# Reading a Helical Minibinder Against a Cullin N-terminal Domain Protein

The target is the Cullin N-terminal domain-containing protein from *Rhipicephalus microplus*.

Target sequence: MAPLSAKKNAKVERIKMSSHQTDNRSTEDLWLALEKAFHEIQETRSFSQGFNELYRCAYTMVRRNTGERLYNGLRDAIAKFLAKNVRPVVLAKTGEDFLQELNQAWKDHQQSMAMICDIVMYLDIAYASLNNVDSVDKMGVVRVYGRGGVLRRRT

Starting binder sequence: MDEIDLSLLDSRGRRIYKALYSLYKDLVEESGPEEDDEIFEEFLEIAKEYSRQHGDPDFYRIVKRLLEEYRDEQ

Predicted starting complex, target first:
């Protein structure tokens, strides 16, 4: 964790107090657009919506003081995908096939998280660091490669 | 120098600056003029933090220049 100056902390607090309103979509609609993109990214490492549009969705949610909802929703979406779509496929393999599948799952996860992190960059800057929670890029690491993840019974 | 050298940014920085600049212009146009200074300072802080987190001081300098030029046109 890099230290921030008191001047930077004060400026961040002023930004959080902004009252401008720039998007007439409901917070639920913003989340649904992002949720669709997160799902597509995790399945195919691609997304059908525009990057600028998705970036605006995430920015807007954080500006509306719903950064916690975005953070928790993303964390839960990643965990659900890993548990339902990744873990069973990896654990069905044995021997060298298990190691090959695990390595591919790790590569896929890394690629997905790089894309997701770009979309939700403002969440990391304005929400995660201020609330001392893990940055988005670390989501799912324990579940894929940690004690409770896919490594538990096969390493 | 009057032209901004985007070749100083990697592909990630180019994608992010485009999103930031597009969003900035949308916010300024959609908000009343009373909000302009606050939006400007907010986006400078976003760019500065990106530069710090990624070790890319050119990003902040380039984004700041883009926002200043847009404001001067108003």

Structures and outcomes alike are computed here: each verdict reflects a predicted interface, not a measured affinity.

## R12->Y + L27->Q + E45->W

The first candidate changes two residues on binder helix 2 and one on helix 3. R12 lies against target D118 and forms a salt bridge with it, L27 rests on target Y59, and E45 has no lasting contact. Within the binding region of the binder, this trio is predicted to strongly disfavor binding to the target. The model finds no trustworthy placement, so no new contacts can be read. Tyrosine carries no positive charge to pair with D118, which may be part of the problem. The working design is unchanged.

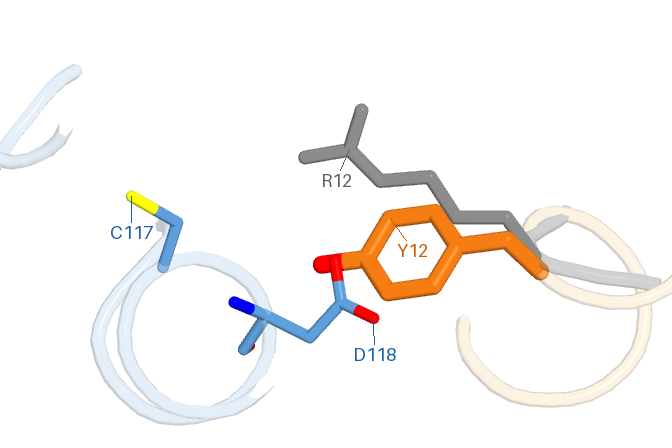
Close-up of R12->Y laid onto the earlier design's pose, with the old side chain gray, the new one orange, and target residues C117 and D118 blue. Throughout, dashed lines are the polar contacts of just the one model drawn; the description keeps to bonds found in a majority of the models.

## E38->I + I39->T

Both mutations sit on binder helix 3. E38 makes no lasting contact, while I39 rests on target H20. Our calculations indicate that the pair strongly disfavors complex formation with the target. Again the predicted pose is too uncertain to interpret. Threonine is smaller and more polar than isoleucine, so a weaker hydrophobic contact at 39 is a plausible contributor. The working design stays as it was.

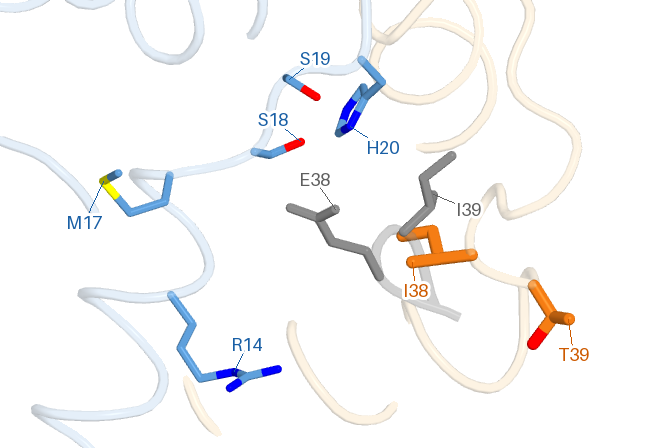
Close-up of E38->I and I39->T laid onto the earlier design's pose, with target residues R14, M17, S18, S19 and H20.

## R15->K + A19->I

These neighbors on binder helix 2 both touch target F51. R15 also forms a salt bridge with target D118, and A19 also reaches target Y55. The predicted effect of the pair on binding is negative, and large. No reliable arrangement emerges. Lysine keeps the positive charge, so the bulkier isoleucine crowding a spot that held a small alanine is one possible reason. Neither mutation is kept.

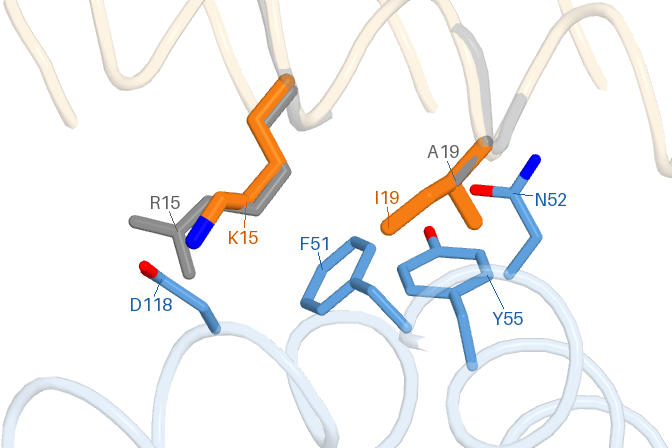
Close-up of R15->K and A19->I laid onto the earlier design's pose, with target residues F51, N52, Y55 and D118.

## L20->F + F43->L + I46->L

This candidate exchanges one hydrophobic side chain for another at three places. On helix 2, L20 touches target Y55 and M121; on helix 3, F43 meets target Y59 and I46 meets target Y122. Taken as a set, the mutations appear to disfavor binding strongly, by prediction. The model cannot place the complex with confidence. All three positions stay hydrophobic, so a change in size or shape may matter, but no contacts are available to show where. The working design is retained.

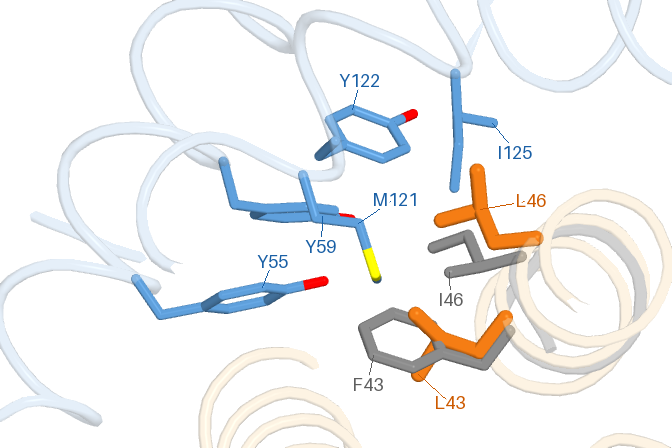
Close-up of F43->L and I46->L laid onto the earlier design's pose, with target residues Y55, Y59, M121, Y122 and I125.

## R12->H + E35->Q + Y50->L

R12, on helix 2, holds its salt bridge with target D118. On helix 3, E35 lies against target H20 and Y50 against target M121. These three mutations within the binding region of the binder are predicted to disfavor binding to the target by a wide margin. There is no dependable pose to examine. Histidine is smaller than arginine and often uncharged, so a weakened pairing with D118 is a reasonable suspicion, though the other two changes could contribute. The working design does not change.

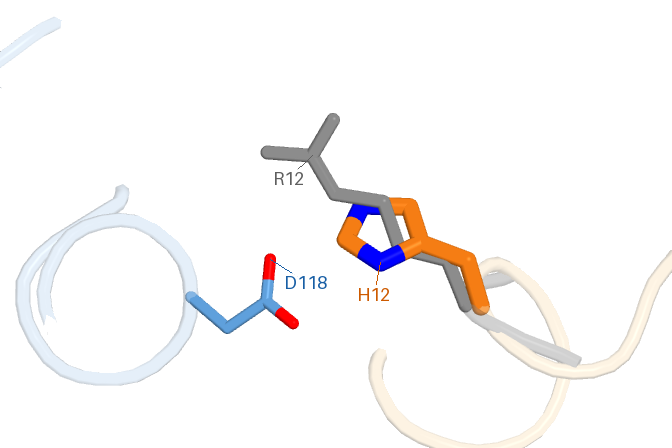
Close-up of R12->H laid onto the earlier design's pose, with target residue D118.

## R15->E + R52->K + Q53->R

R15 touches target F51 and pairs with target D118. Farther along, on helix 3, R52 has no lasting contact and Q53 only grazes target I125. Our calculations indicate that this candidate disfavors complex formation with the target. E15 still touches F51 but loses the salt bridge, while R53 gains one with target D124. The pose shifts, and binder E30 loses its salt bridge with target R56. Placing a negative charge near D118 probably hurts. The mutations are dropped.

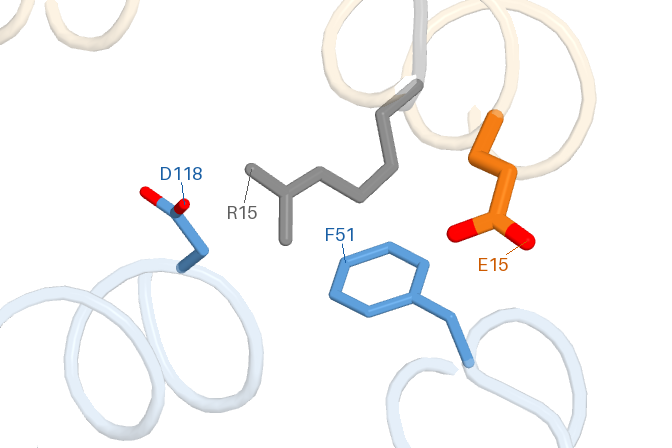
Close-up of R15->E, with target residues F51 and D118.

## L27->A + Y50->I

L27 on helix 2 rests on target Y59, and Y50 on helix 3 rests on target M121. The predicted effect of the pair on binding is neutral. A27 now touches target H20 instead, while I50 keeps M121 and adds target I125. In the shifted pose, binder L23 gains target T22, but E30 loses both T22 and its salt bridge with target R56, and I16 loses target D118. These gains and losses may roughly offset. With no predicted advantage, the pair is not carried forward.

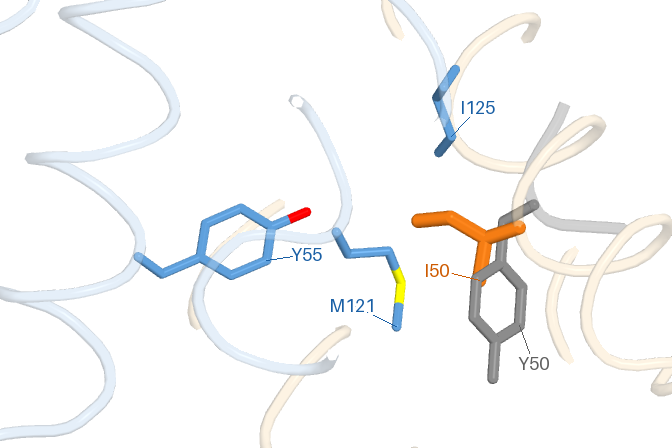
Close-up of Y50->I, with target residues Y55, M121 and I125.

## R15->K + Y50->V + R52->K

R15 contacts target F51 and D118, Y50 contacts target M121, and R52 makes no lasting contact. Taken together, these mutations appear to disfavor binding, by prediction. K15 preserves both the F51 contact and the D118 salt bridge. V50 makes only slight contact with target M121 and I125, and binder E30 loses its salt bridge with target R56 as the pose moves. Valine's small size may leave position 50 underfilled. The working design stands.

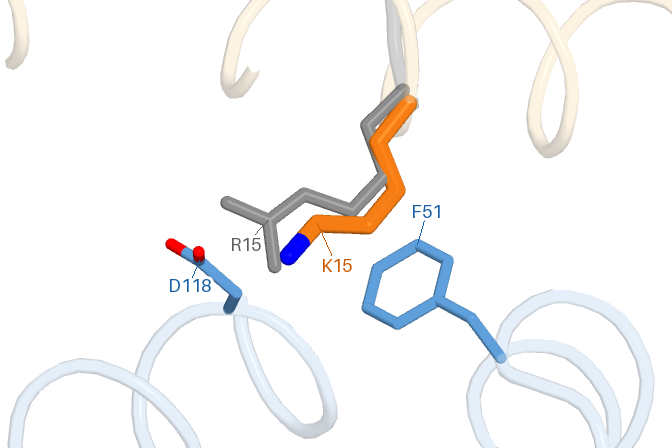
Close-up of R15->K, with target residues F51 and D118.

## E30->R + Q53->I

E30, near the end of helix 2, touches target T22 and forms a salt bridge with target R56. Q53, on helix 3, grazes target I125. These two mutations within the binding region of the binder are predicted to disfavor binding to the target strongly. The resulting pose is not reliable enough to describe. Arginine would bring a positive charge toward the positively charged R56, a likely source of repulsion. Neither change is adopted.

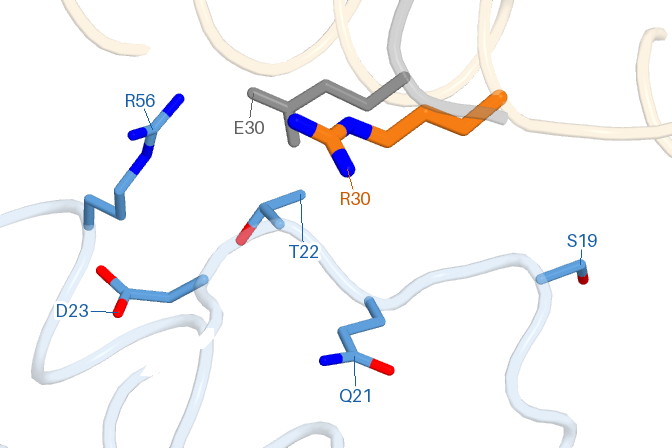
Close-up of E30->R, with target residues S19, Q21, T22, D23 and R56.

## I16->V + S22->N + R52->K

I16 sits on helix 2 against target F51, D118 and M121. S22, on the same helix, brushes target N52, and R52 on helix 3 has no lasting contact. Our calculations indicate that the trio disfavors complex formation with the target. V16 keeps only M121; N22 still brushes N52, and K52 remains without a contact. Valine is smaller than isoleucine, which fits the lost contacts at 16. The working design is kept.

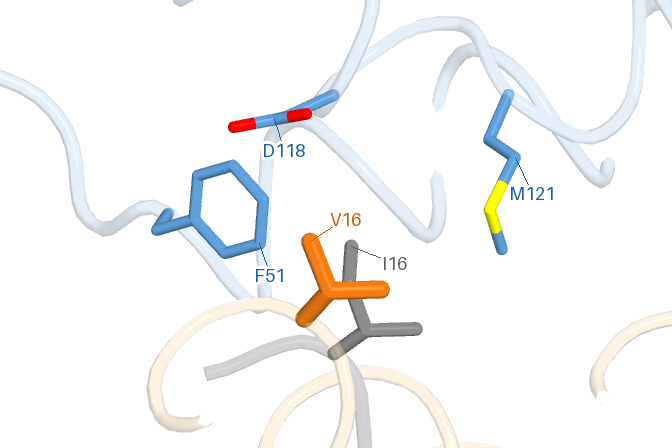
Close-up of I16->V, with target residues F51, D118 and M121.

## E30->Q + E35->L

E30 pairs with target R56 and touches target T22, while E35 on helix 3 lies against target H20. The predicted effect of changing both on binding is negative. Q30 is left with a faint touch on T22 and no salt bridge, and L35 has no lasting contact. Binder I39 also loses H20 as the pose shifts. Glutamine's lack of charge plausibly explains the missing R56 pairing. The mutations are set aside.

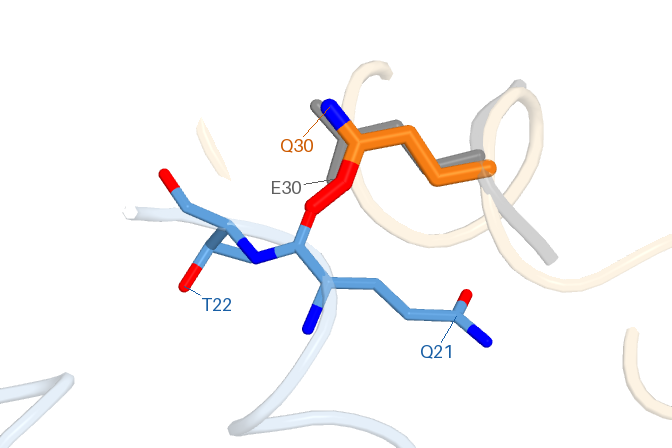
Close-up of E30->Q with the old binder laid onto the new pose, showing target residues Q21 and T22.

## S31->T + E35->V + E42->F

S31, in the loop after helix 2, brushes target H20 and T22. E35 contacts H20, and E42 on helix 3 hydrogen-bonds to target Y59 and Y122 while forming a salt bridge with target R63. Taken together, these mutations appear to disfavor binding strongly, by prediction. No credible pose is available. Phenylalanine can supply neither the charge nor the side-chain hydrogen bonds of E42, a likely handicap. The working design remains.

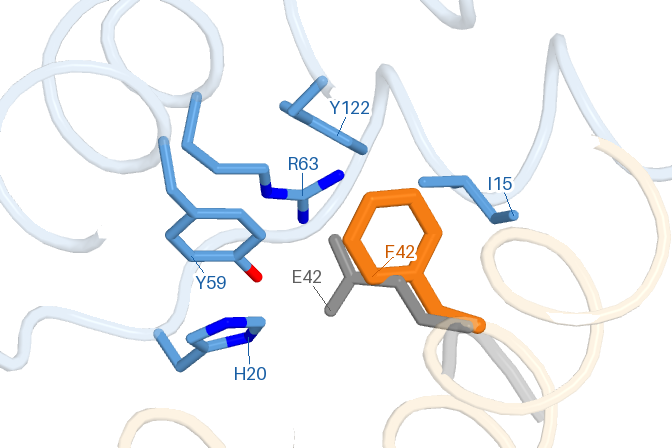
Close-up of E42->F laid onto the earlier design's pose, with target residues I15, H20, Y59, R63 and Y122.

## L23->R + S31->G + I39->A

L23 on helix 2 contacts target Y55, R56 and Y59. S31 brushes target H20 and T22, and I39 rests on H20. These mutations within the binding region of the binder are predicted to disfavor binding to the target by a large margin. The model offers no pose worth interpreting. A charged side chain in place of L23 probably suits the tyrosines poorly. None of the three is retained.

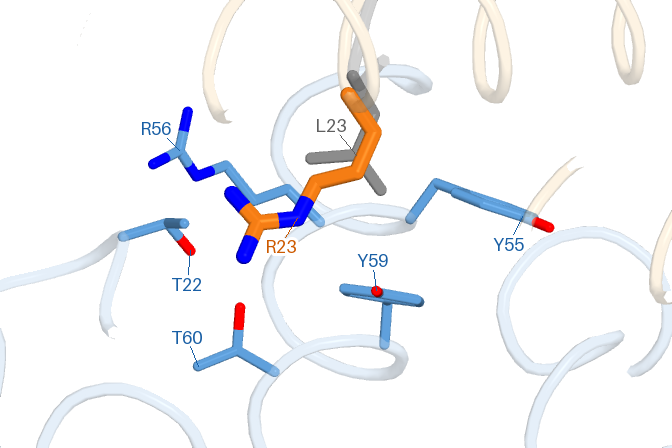
Close-up of L23->R laid onto the earlier design's pose, with target residues T22, Y55, R56, Y59 and T60.

## I16->H + G32->P

I16 contacts target F51, D118 and M121, while G32 sits in the loop between helices 2 and 3 without a lasting contact. Our calculations indicate that the pair strongly favors complex formation with the target. H16 gives up F51 but keeps D118 and M121, and it both touches and hydrogen-bonds to target Y55. P32 brushes target S19. Histidine's ability to hydrogen-bond, which isoleucine's side chain lacks, may help; proline's share cannot be separated. Both mutations enter the working design.

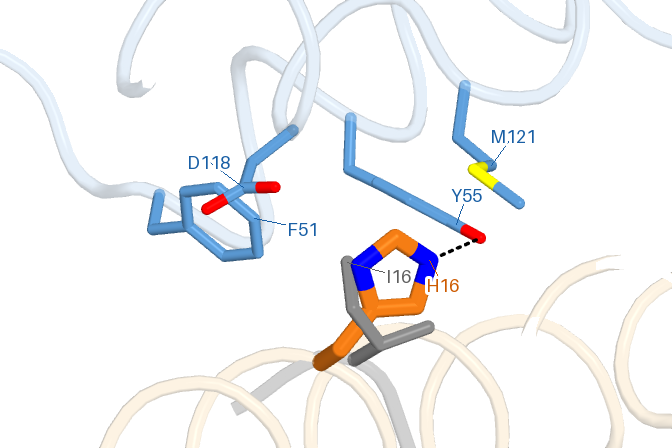
Close-up of I16->H, with target residues F51, Y55, D118 and M121.

## R15->K + L23->I + E73->S

In the updated working design, R15 touches target F51, L23 touches target Y55, R56 and Y59, and E73 on helix 4 has no lasting contact. The predicted effect of this trio on binding is negative, and large. K15 and I23 keep the same contact partners, and S73 still has none. The pose shifts and binder A19 loses target N52, but the contacts do not account for so large a drop. The working design is unchanged.

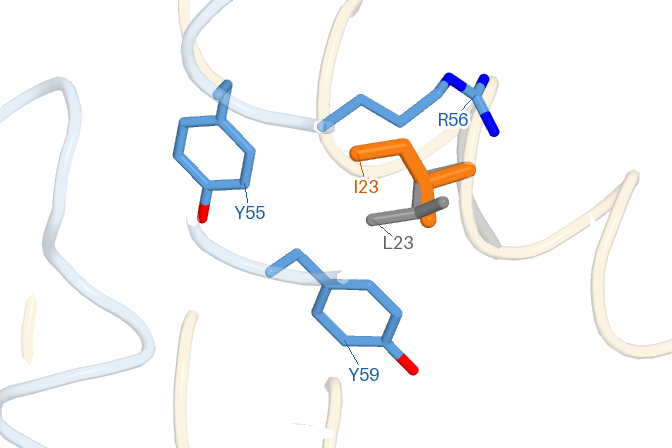
Close-up of L23->I with the old binder laid onto the new pose, showing target residues Y55, R56 and Y59.

## S7->A + R15->M + Y50->I

S7 on helix 1 makes no lasting contact. R15 touches target F51, and Y50 touches target M121. Taken together, these mutations appear to favor binding, by prediction. M15 reaches both F51 and D118, I50 keeps M121, and A7 remains without a contact. Binder H16 gains a hydrogen bond to D118, S31 gains target S19 and P32 gains target M17, though L23 loses Y55 and I46 loses target I125. Methionine's hydrophobic side chain may suit F51. All three mutations are carried forward.

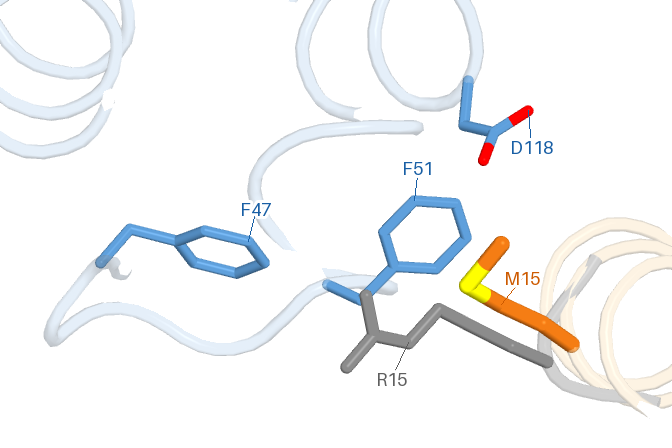
Close-up of R15->M, with target residues F47, F51 and D118.

## L23->E + D26->E

Both residues are on helix 2: L23 rests on target R56 and Y59, and D26 forms a salt bridge with R56. These mutations within the binding region of the binder are predicted to disfavor binding to the target strongly. E23 gains a salt bridge with R56 and E26 keeps its own, but E23 loses Y59. Elsewhere, H16 loses its hydrogen bond to target Y55 and E30 its salt bridge with R56. The extra charge seems not to repay the lost hydrophobic contact. The pair is rejected.

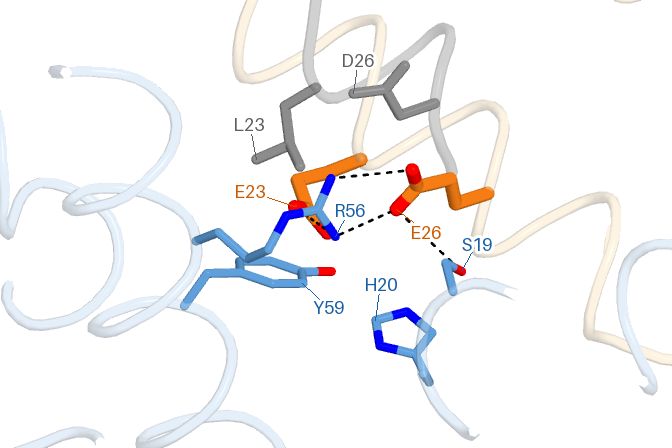
Close-up of L23->E and D26->E, with target residues S19, H20, R56 and Y59.

## L8->K + S22->E

L8 on helix 1 makes no lasting contact, and S22 on helix 2 brushes target N52. Our calculations indicate that the pair disfavors complex formation with the target. K8 gains nothing, and E22 loses its touch on N52. Binder I46 gains target I125, but E30 loses target T22, S31 loses target S19 and P32 loses target M17. Those losses may contribute, though the contacts do not show how either mutation causes them. The working design is left intact.

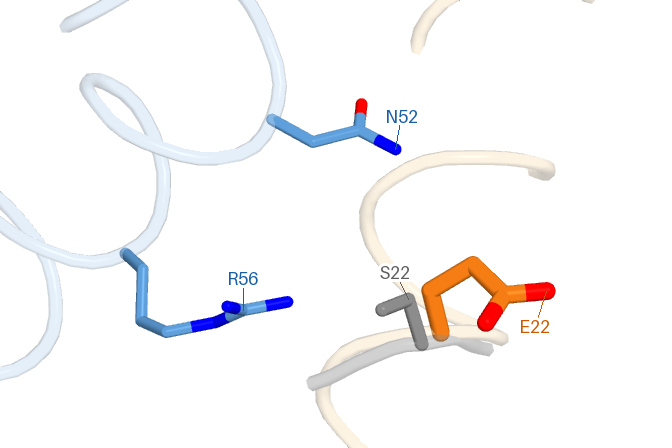
Close-up of S22->E, with target residues N52 and R56.

## The best design

The best predicted design combines S7->A, R15->M, I16->H, G32->P and Y50->I. Its interface is modelled with confidence and is predicted to be far better than the starting one.

Final binder sequence: MDEIDLALLDSRGRMHYKALYSLYKDLVEESPPEEDDEIFEEFLEIAKEISRQHGDPDFYRIVKRLLEEYRDEQ

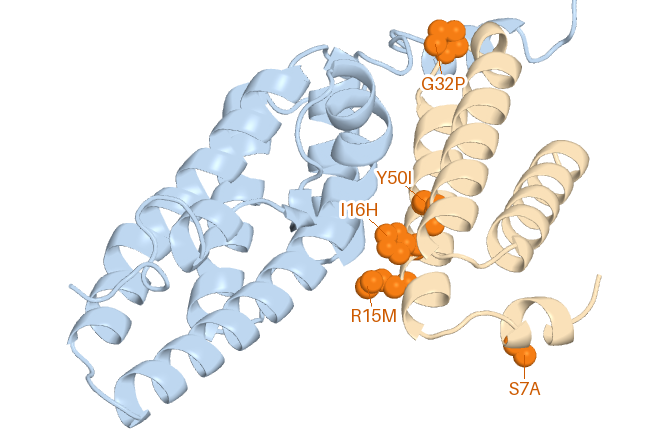
The whole final complex, with the target pale blue, the binder pale orange, and side chains that differ from the start shown as orange spheres.

## What this target wants from a binder

The predictions favor a two-helix interface. On binder helix 2, position 12 looks best as arginine, paired with target D118; tyrosine and histidine both came in losing combinations. Position 15 favors methionine near target F51, while lysine and glutamate fared worse in their combinations. Position 16 favors histidine, which can hydrogen-bond to target Y55 and D118.

Position 23 favors leucine. Arginine, glutamate and even isoleucine accompanied large predicted losses, although the isoleucine result is unexplained by contacts. Acidic residues at 26 and 30 suit target R56, and swapping E30 for arginine or glutamine looks unwise. Small A19 also appears worth keeping.

On helix 3, E42 should stay acidic and able to hydrogen-bond, to serve target R63, Y59 and Y122. E35 contacts target S18 and S19 in the final model, and its tested replacements all came in losing sets. Hydrophobic residues at 39, 43 and 46 suit their surroundings, and position 50 accepts isoleucine better than the tested leucine or valine combinations. Proline at 32 is compatible with the best design, but its own effect is unknown.

The main things to avoid are charge at position 23, loss of the acidic groups facing R56 and R63, and loss of the positive charge at 12. Because every candidate combined mutations, these are predicted preferences for the sets tested, not proven effects of single residues.